The target is a Crp/Fnr family transcriptional regulator from Bacillales, possibly a single domain of it: MVNLRYIWRPFLKYGQMIKLEENTTIYYQGEVGKGFYYLDKGSVKITLLTEKGAERTVNYVPEGMLLGENGINKEPYLTTAVTTTPSVLYYFTNEATLKIYEEEPKAVILFTNSLLYKFRLLAEIITFLNLPVEQQMAHYLLKLVKENEEFPFNQTSFARYVGTSRITVNKII

The starting binder is a nanobody: QVQLVESGGGLVQAGGSLRLSCAASGFTFSKYNMAWYRQAPGKEREWVAAISYNGSITKYADSVKGRFTISRDNAKNTVYLQMNSLKPEDTAVYYCYVSAKRSYWGQGTQVTVSA

Folding the sequences together gives this model.
């Protein structure tokens, strides 16, 4: 997989810098978007609200990646984005995006690659959710080790990662 | 424990007004952005309005812009939704919402707008 982190950095001069504290909502699911964001520093979680109003974490956005791309062309955001650390973002309006494309046309393919990455990520999540919870737990633990996580296993974080209850997680552990 | 308790819903004629309140407890209210959502029967829950932690930024869905006003009183741990020029399409259960380490919802308050 091509590394897409930081490839949008050359275009930050066209964006507006935004500094946000931890636990700050960047955009709400259903809010009509007028642009998208680049995460320069910090961490952001992407969540989806179900019909019952429960939160399901879909993804964590690493530094140097885009988020909120589906908000261009006045479309509603499909998810909610919330900072999990103090963060620095850059916001790009639809107008700024068009100017970027006119002045640096290769930005079109870079933005397209970000969308294709999000499409692949969604496909992987759908496949993952069809696995038994035990296999999902093994996948989550391997992810923690690969990313050098030193914090103890958190049942609540795992339950949100796999979209199941804390009661179900306790049965497996 | 985080609690959000909505009040102020009811039956009103089209063109009328209602003011919703959401009393919050169990967290440091003044640190968090607040939002209102609504859900009509048979439809998905939809975002209505949001207000920043200090009240300096408000956002509205296009369908309510100019008619609804979100506000907050951090001394009373309460967020409000003033709904003016109500239409039958505004009929829904209205939910108060906060996103922190996890999302929390109120129980909802019914708003019914008769033609």
């Amino acid at each position: 997989m091509v590394n897409l982190r930081y490839i949008w950095r050359p275009f930050l001069k066209y964006g507006q810098m935004i500094k946000l504290e931890e636990n700050t909502t960047i955009y709400y699911q259903g809010e009509v978007g007028k642009g998208f964001y680049y995460l320069d520093k910090g961490s952001v979680k992407i969540t989806l609200l179900t019909e019952k109003g429960a939160e399901r974490t879909v993804n964590y956005v690493p530094e140097g990646m885009l988020l909120g791309e589906n908000g261009i062309n006045k479309e509603p955001y499909l998810t909610t984005a919330v900072t999990t650390t103090p963060s620095v973002l850059y916001y790009f309006t639809n107008e700024a995006t068009l100017k970027i494309y006119e002045e640096e046309p290769k930005a079109v393919i870079l933005f397209t690659n970000s969308l294709l990455y999000k499409f692949r990520l969604l496909a992987e999540i759908i496949t993952f959710l069809n696995l038994p919870v035990e296999q999902q737990m093994a996948h989550y633990l391997l992810k923690l080790v690969k990313e050098n996580e030193e914090f103890p296993f958190n049942q609540t974080s795992f339950a949100r990662y796999v979209g199941t209850s804390r009661i179900t997680v306790n049965k497996i552990i | 424990q985080v609690q959000l308790v909505e009040s102020g819903g009811g039956l009103v004629q089209a063109g009328g007004s209602l003011r919703l309140s959401c009393a919050a407890s169990g967290f440091t209210f003044s640190k968090y952005n607040m939002a209102w959502y609504r859900q009509a029967p048979g439809k998905e829950r939809e975002w209505v309005a949001a207000i920043s932690y200090n009240g300096s930024i408000t956002k509205y869905a296009d369908s309510v812009k100019g008619r609804f006003t979100i506000s907050r009183d951090n001394a009373k741990n309460t967020v409000y939704l003033q709904m003016n020029s109500l239409k039958p399409e505004d009929t829904a259960v209205y939910y108060c919402y906060v996103s922190a380490k996890r999302s929390y919802w109120g129980q909802g308050t019914q708003v019914t707008v008769s033609a």

The site comprises the target's loop residues 22–32, strand residues including Lys45, Leu49, Glu55 and Val82, and the helical Arg160. Initially, binder Ala35, Trp47, Ala50 and Tyr97 surround target Tyr28, while binder Tyr37, Tyr97 and Trp105 meet target Leu49. Binder Lys59 forms a salt bridge with target Glu31.

All structures and outcomes here are computed, not measured. Each trial modifies the baseline, the best design so far, and numbering runs sequentially along each chain.

## Trial 1: N33L

With N33L, predicted binding weakens greatly. Asn33, in CDR1, only grazes target Thr24, Thr25 and Tyr28, and the leucine variant has no reliable pose. These hydroxyl-bearing neighbours may suit a compact polar group.

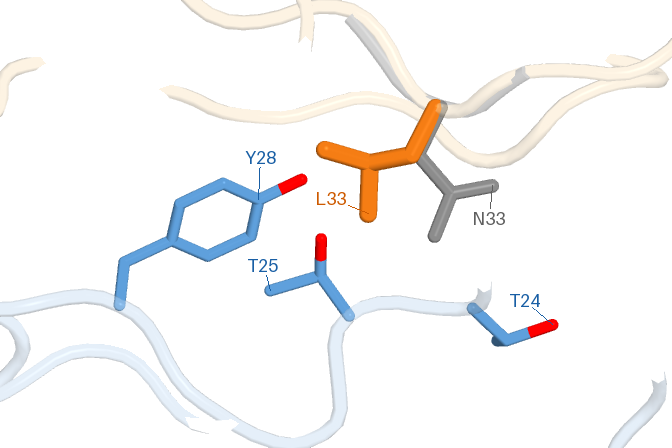
N33L overlaid on the earlier pose near target Thr24, Thr25 and Tyr28, with the old side chain gray, the new orange and the target blue. In every panel, a dashed line is a polar contact in that particular model; some don't hold up in repeat predictions, and the text doesn't count them.

## Trial 2: S103D

The S103D variant is predicted to perform far worse than the baseline. Ser103, in CDR3, hydrogen-bonds to target Glu55 through both side chain and backbone. Aspartate, which yields no dependable pose, would replace a hydroxyl donor with a like charge.

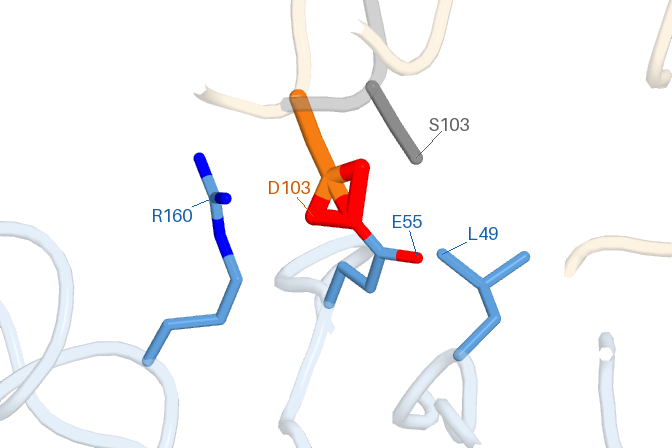
S103D with target Leu49, Glu55 and Arg160.

## Trial 3: R102D and S103D

The expected effect of R102D with S103D on affinity is strongly detrimental. Arg102, in CDR3, lightly touches target Lys45, Glu55 and Arg160. Aspartate might complement the basic residues there, but it does not rescue S103D, and the pose remains uncertain.

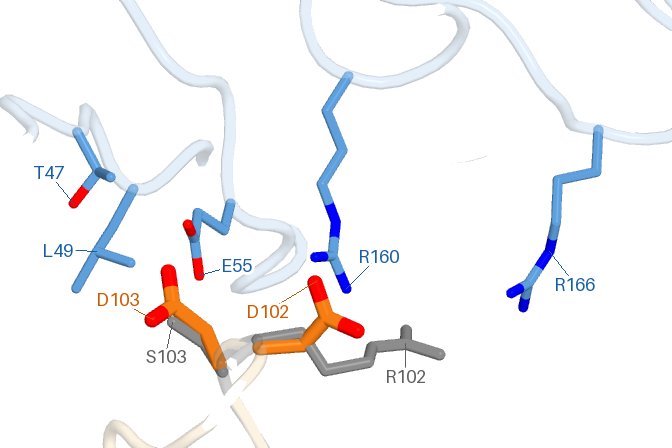
R102D and S103D overlaid on the earlier pose near target Glu55, Arg160 and Arg166.

## Trial 4: S103F

Against the baseline, S103F loses on predicted affinity. No convincing pose emerges. Phenylalanine, like aspartate, cannot donate serine's side-chain hydrogen bond to target Glu55, suggesting that charge repulsion is not the only concern.

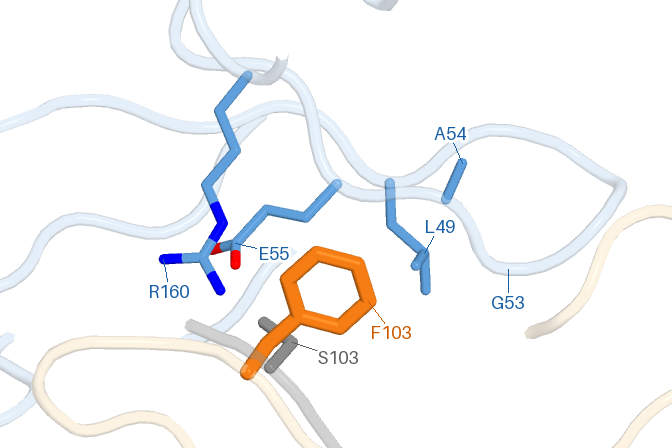
S103F with target Leu49, Glu55 and Arg160.

## Trial 5: N33R

When N33R is applied, binding should weaken sharply. The light contacts with target Thr24, Thr25 and Tyr28 give way to an unresolved pose. Arginine is polar and leucine is not, but both may be too bulky here.

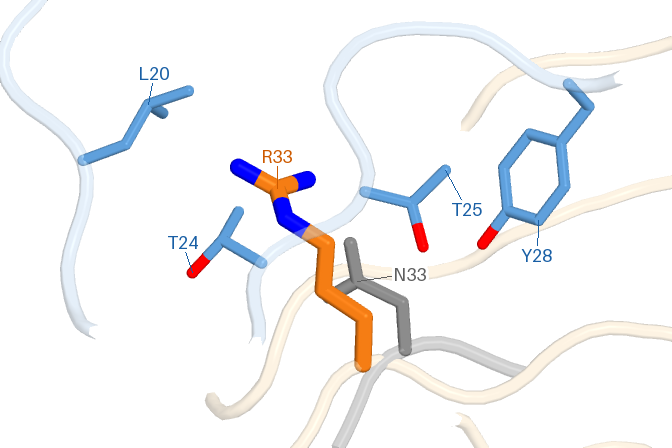
N33R with target Thr24, Thr25 and Tyr28.

## Trial 6: A50Y and S99G

Combining A50Y and S99G gives much poorer predicted binding than the baseline. Ala50, in CDR2, rests against target Tyr28, while Ser99, in CDR3, brushes target Asn23, Thr25 and Val82. Tyrosine could crowd the site and glycine loosen the loop, but the variant has no firm pose and neither substitution is isolated.

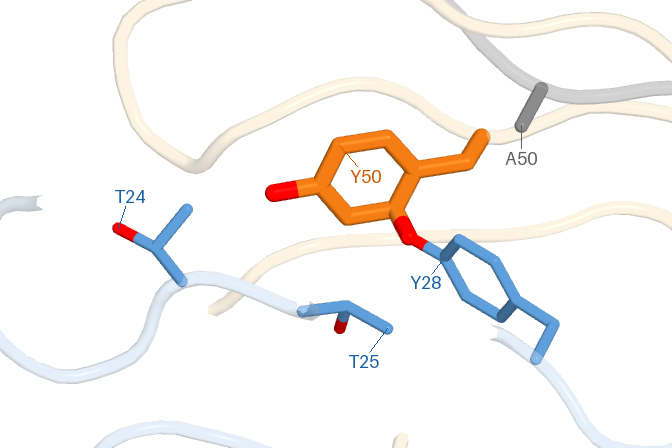
A50Y with target Thr24, Thr25 and Tyr28.

## Trial 7: R102L

The computed effect of R102L on affinity is detrimental. Leucine removes a positive charge near target Lys45 and Arg160, but also near Glu55, and leaves the pose uncertain. This charged patch may favor a polar side chain, although arginine's faint contacts explain little.

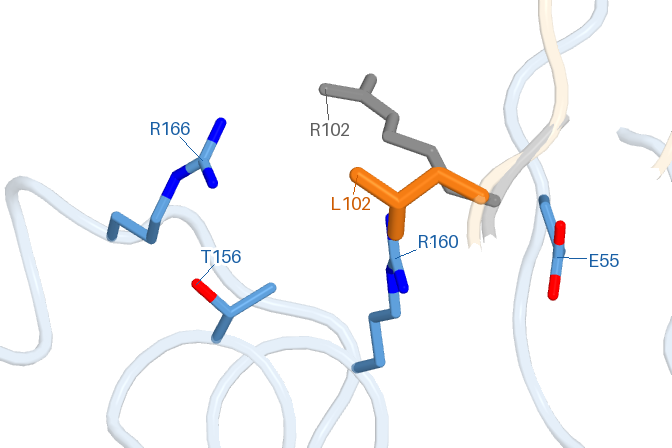
R102L overlaid on the earlier pose near target Glu55, Arg160 and Arg166.

## Trial 8: Y32S and Y97K

The variant carrying Y32S and Y97K falls behind the baseline on predicted affinity. Tyr32, in CDR1, lies against target Asn23, and Tyr97, in CDR3, against target Tyr28 and Leu49. No reliable pose remains. Losing either ring could be responsible, as could placing a charge beside hydrophobic surface.

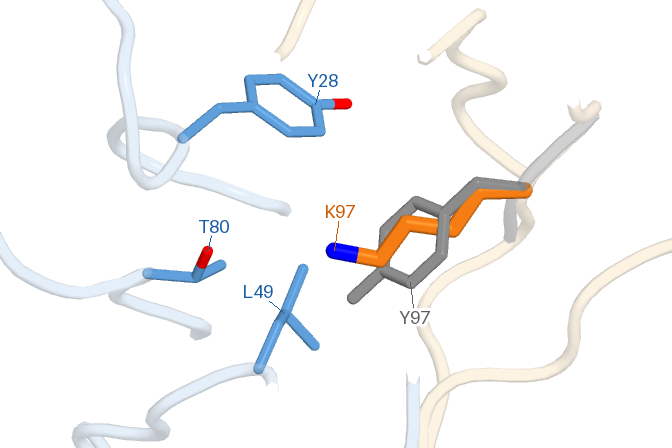
Y97K overlaid on the earlier pose near target Tyr28, Leu49 and Thr80.

## Trial 9: Y32H and S103R

With Y32H and S103R, binding is expected to weaken markedly. Histidine shrinks the ring facing target Asn23. Arginine could in principle pair with target Glu55, but may be too long to replace serine. The pose is unresolved, and the two effects cannot be separated.

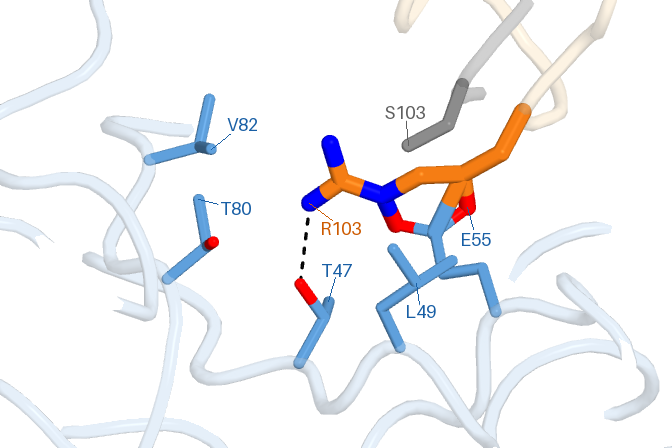
S103R with target Leu49, Glu55 and Val82.

## Trial 10: K101N and R102N

Together, K101N and R102N perform worse than the baseline in the prediction. Lys101, in CDR3, hydrogen-bonds to target Lys45 through its backbone, which asparagine could also do. The contacts therefore do not explain why removing these two positive charges leaves no dependable pose.

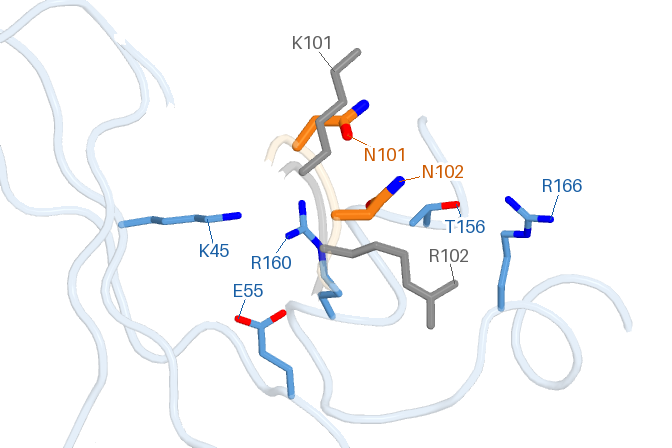
K101N and R102N with target Lys45, Glu55 and Arg160.

## Trial 11: S99D

The modelled effect of S99D on affinity is unfavorable. Serine's slight contacts with target Asn23, Thr25 and Val82 give way to an uncertain pose. A carboxylate beside valine may lose hydration without adequate compensation.

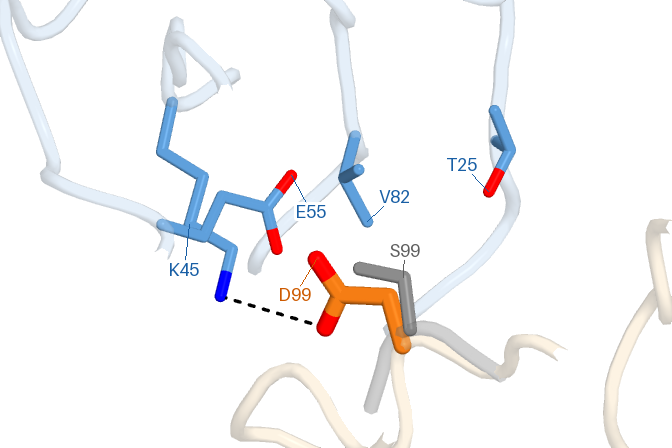
S99D with target Thr25, Lys45, Glu55 and Val82.

## Trial 12: A35V

Against the baseline, A35V loses on computed affinity. The methyl group of Ala35, in CDR1, meets target Tyr28, whereas the valine variant cannot be placed reliably. There may be no room for a branched side chain.

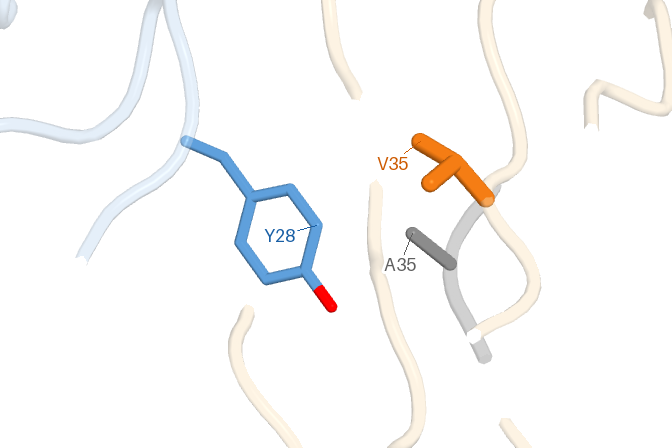
A35V with target Tyr28.

## Trial 13: S99F

When S99F is applied, binding should strengthen greatly. Where serine made only glancing contact, phenylalanine presses against target Asn23 and Val82, plausibly burying surface that small side chains leave uncovered. The backbone hydrogen bond of binder Lys101 moves from target Lys45 to Asn23, and binder Tyr97 loses its packing with target Tyr28. This variant becomes the baseline.

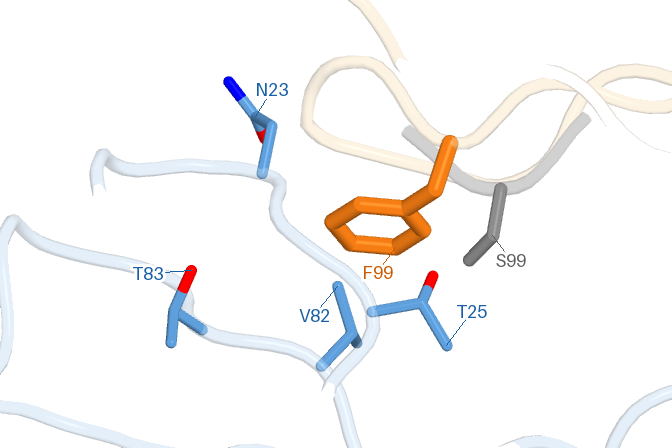
S99F with target Asn23, Thr25, Val82 and Thr83.

## Trial 14: A100V

The A100V variant is predicted to perform far worse than the new baseline. At this CDR3 position, alanine and valine both just reach target Asn23, and binder Tyr97 even regains contact with target Tyr28. The contacts do not explain the loss, though branching might strain the loop.

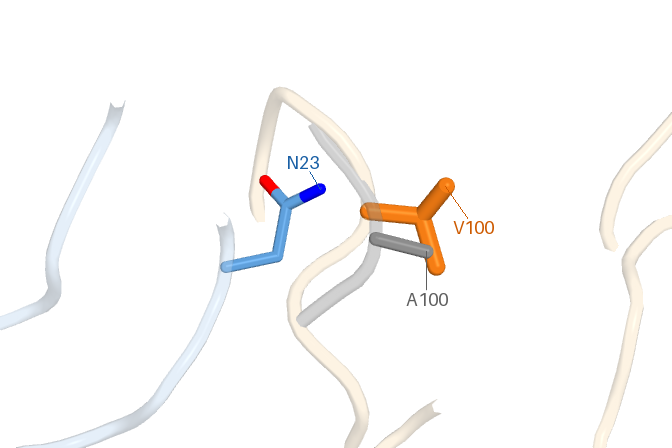
A100V with target Asn23.

## Trial 15: S52Y and Y53P

The expected effect of S52Y with Y53P on affinity is beneficial. Neither original CDR2 residue touches the target consistently. Tyr52 now lies against target Thr24 and hydrogen-bonds to the backbone of Thr25, while binder Asn33 gains a hydrogen bond to target Tyr28. Pro53 makes no lasting contact but may stiffen the loop, so the credit cannot be divided. Both substitutions join Phe99 in the baseline.

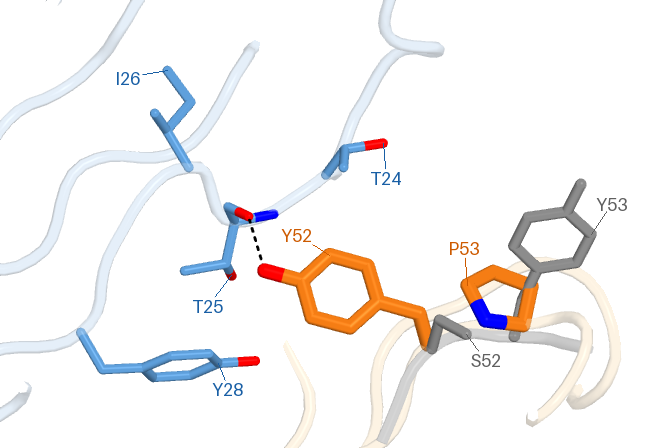
S52Y and Y53P with target Thr24, Thr25, Ile26 and Tyr28.

## Trial 16: N33R and K101L

Against the baseline, N33R with K101L loses heavily on predicted affinity. Asn33 had been hydrogen-bonded to target Tyr28, and the Lys101 backbone to target Asn23, but the variant has no reliable pose. The earlier result for N33R alone suggests that arginine contributes, while leucine's role is unknown.

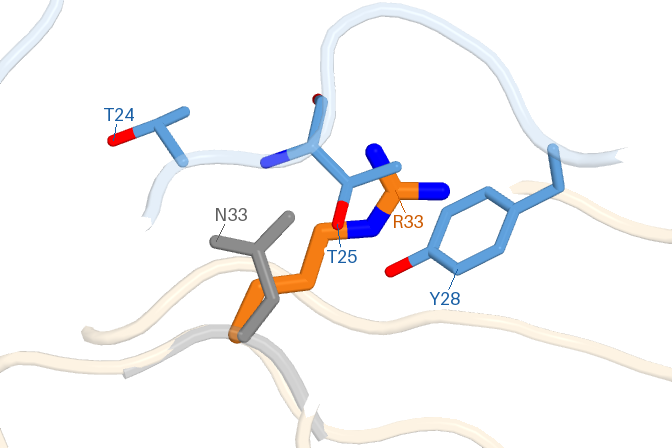
N33R overlaid on the earlier pose near target Thr24, Thr25 and Tyr28.

## Trial 17: F99G

With F99G, binding should weaken sharply. Glycine scarcely reaches target Asn23 and Val82, the backbone bond from binder Lys101 to Asn23 disappears, and binder Lys65 approaches the like-charged target Lys34. This supports the inference that the ring both covers surface and steadies CDR3.

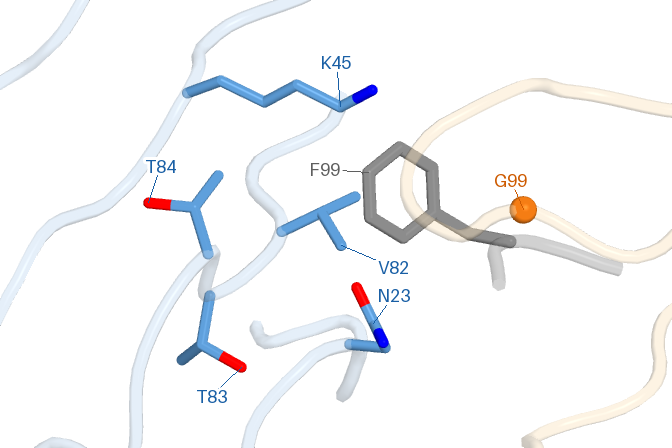
F99G with target Asn23, Val82 and Thr83.

## The resulting design

The best design carries S52Y, Y53P and S99F, and is predicted to bind far better than the starting nanobody, with a confidently modelled interface: QVQLVESGGGLVQAGGSLRLSCAASGFTFSKYNMAWYRQAPGKEREWVAAIYPNGSITKYADSVKGRFTISRDNAKNTVYLQMNSLKPEDTAVYYCYVFAKRSYWGQGTQVTVSA

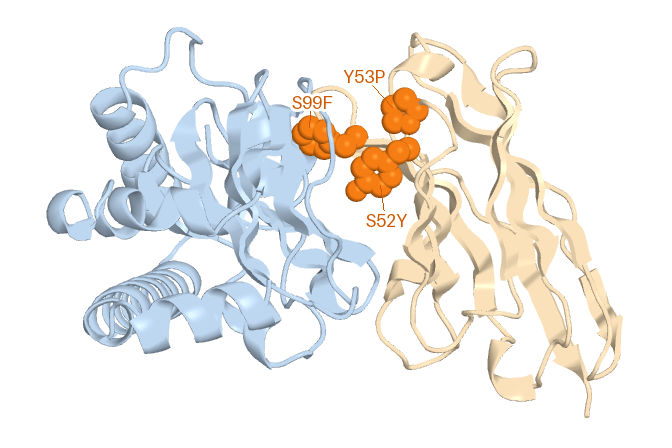
The final complex, with the target pale blue, the binder pale orange and side chains that differ from the start as orange spheres.

## What the target favors

The predictions favor a large hydrophobic side chain at binder position 99, covering target Asn23 and Val82. They also favor Tyr52, paired with Pro53, to engage target Thr24 and the Thr25 backbone. Around target Tyr28, they prefer a compact hydrogen-bonding residue at 33 and alanine at 35, with Ala50 and Trp47 completing the packing. Target Glu55 appears best served by a small hydrogen-bond donor, Ser103.

Other contacts persist without having been tested individually: binder Tyr32 against target Asn23, binder Tyr37 and Trp105 against target Leu49, and the salt bridge from binder Lys59 to target Glu31. Binder Arg102 ends up near the like-charged target Arg160, yet no variant replacing it improves predicted binding.

The predictions disfavor added bulk at 33, 35 and 100, glycine or aspartate at 99, and acidic or large residues at 103.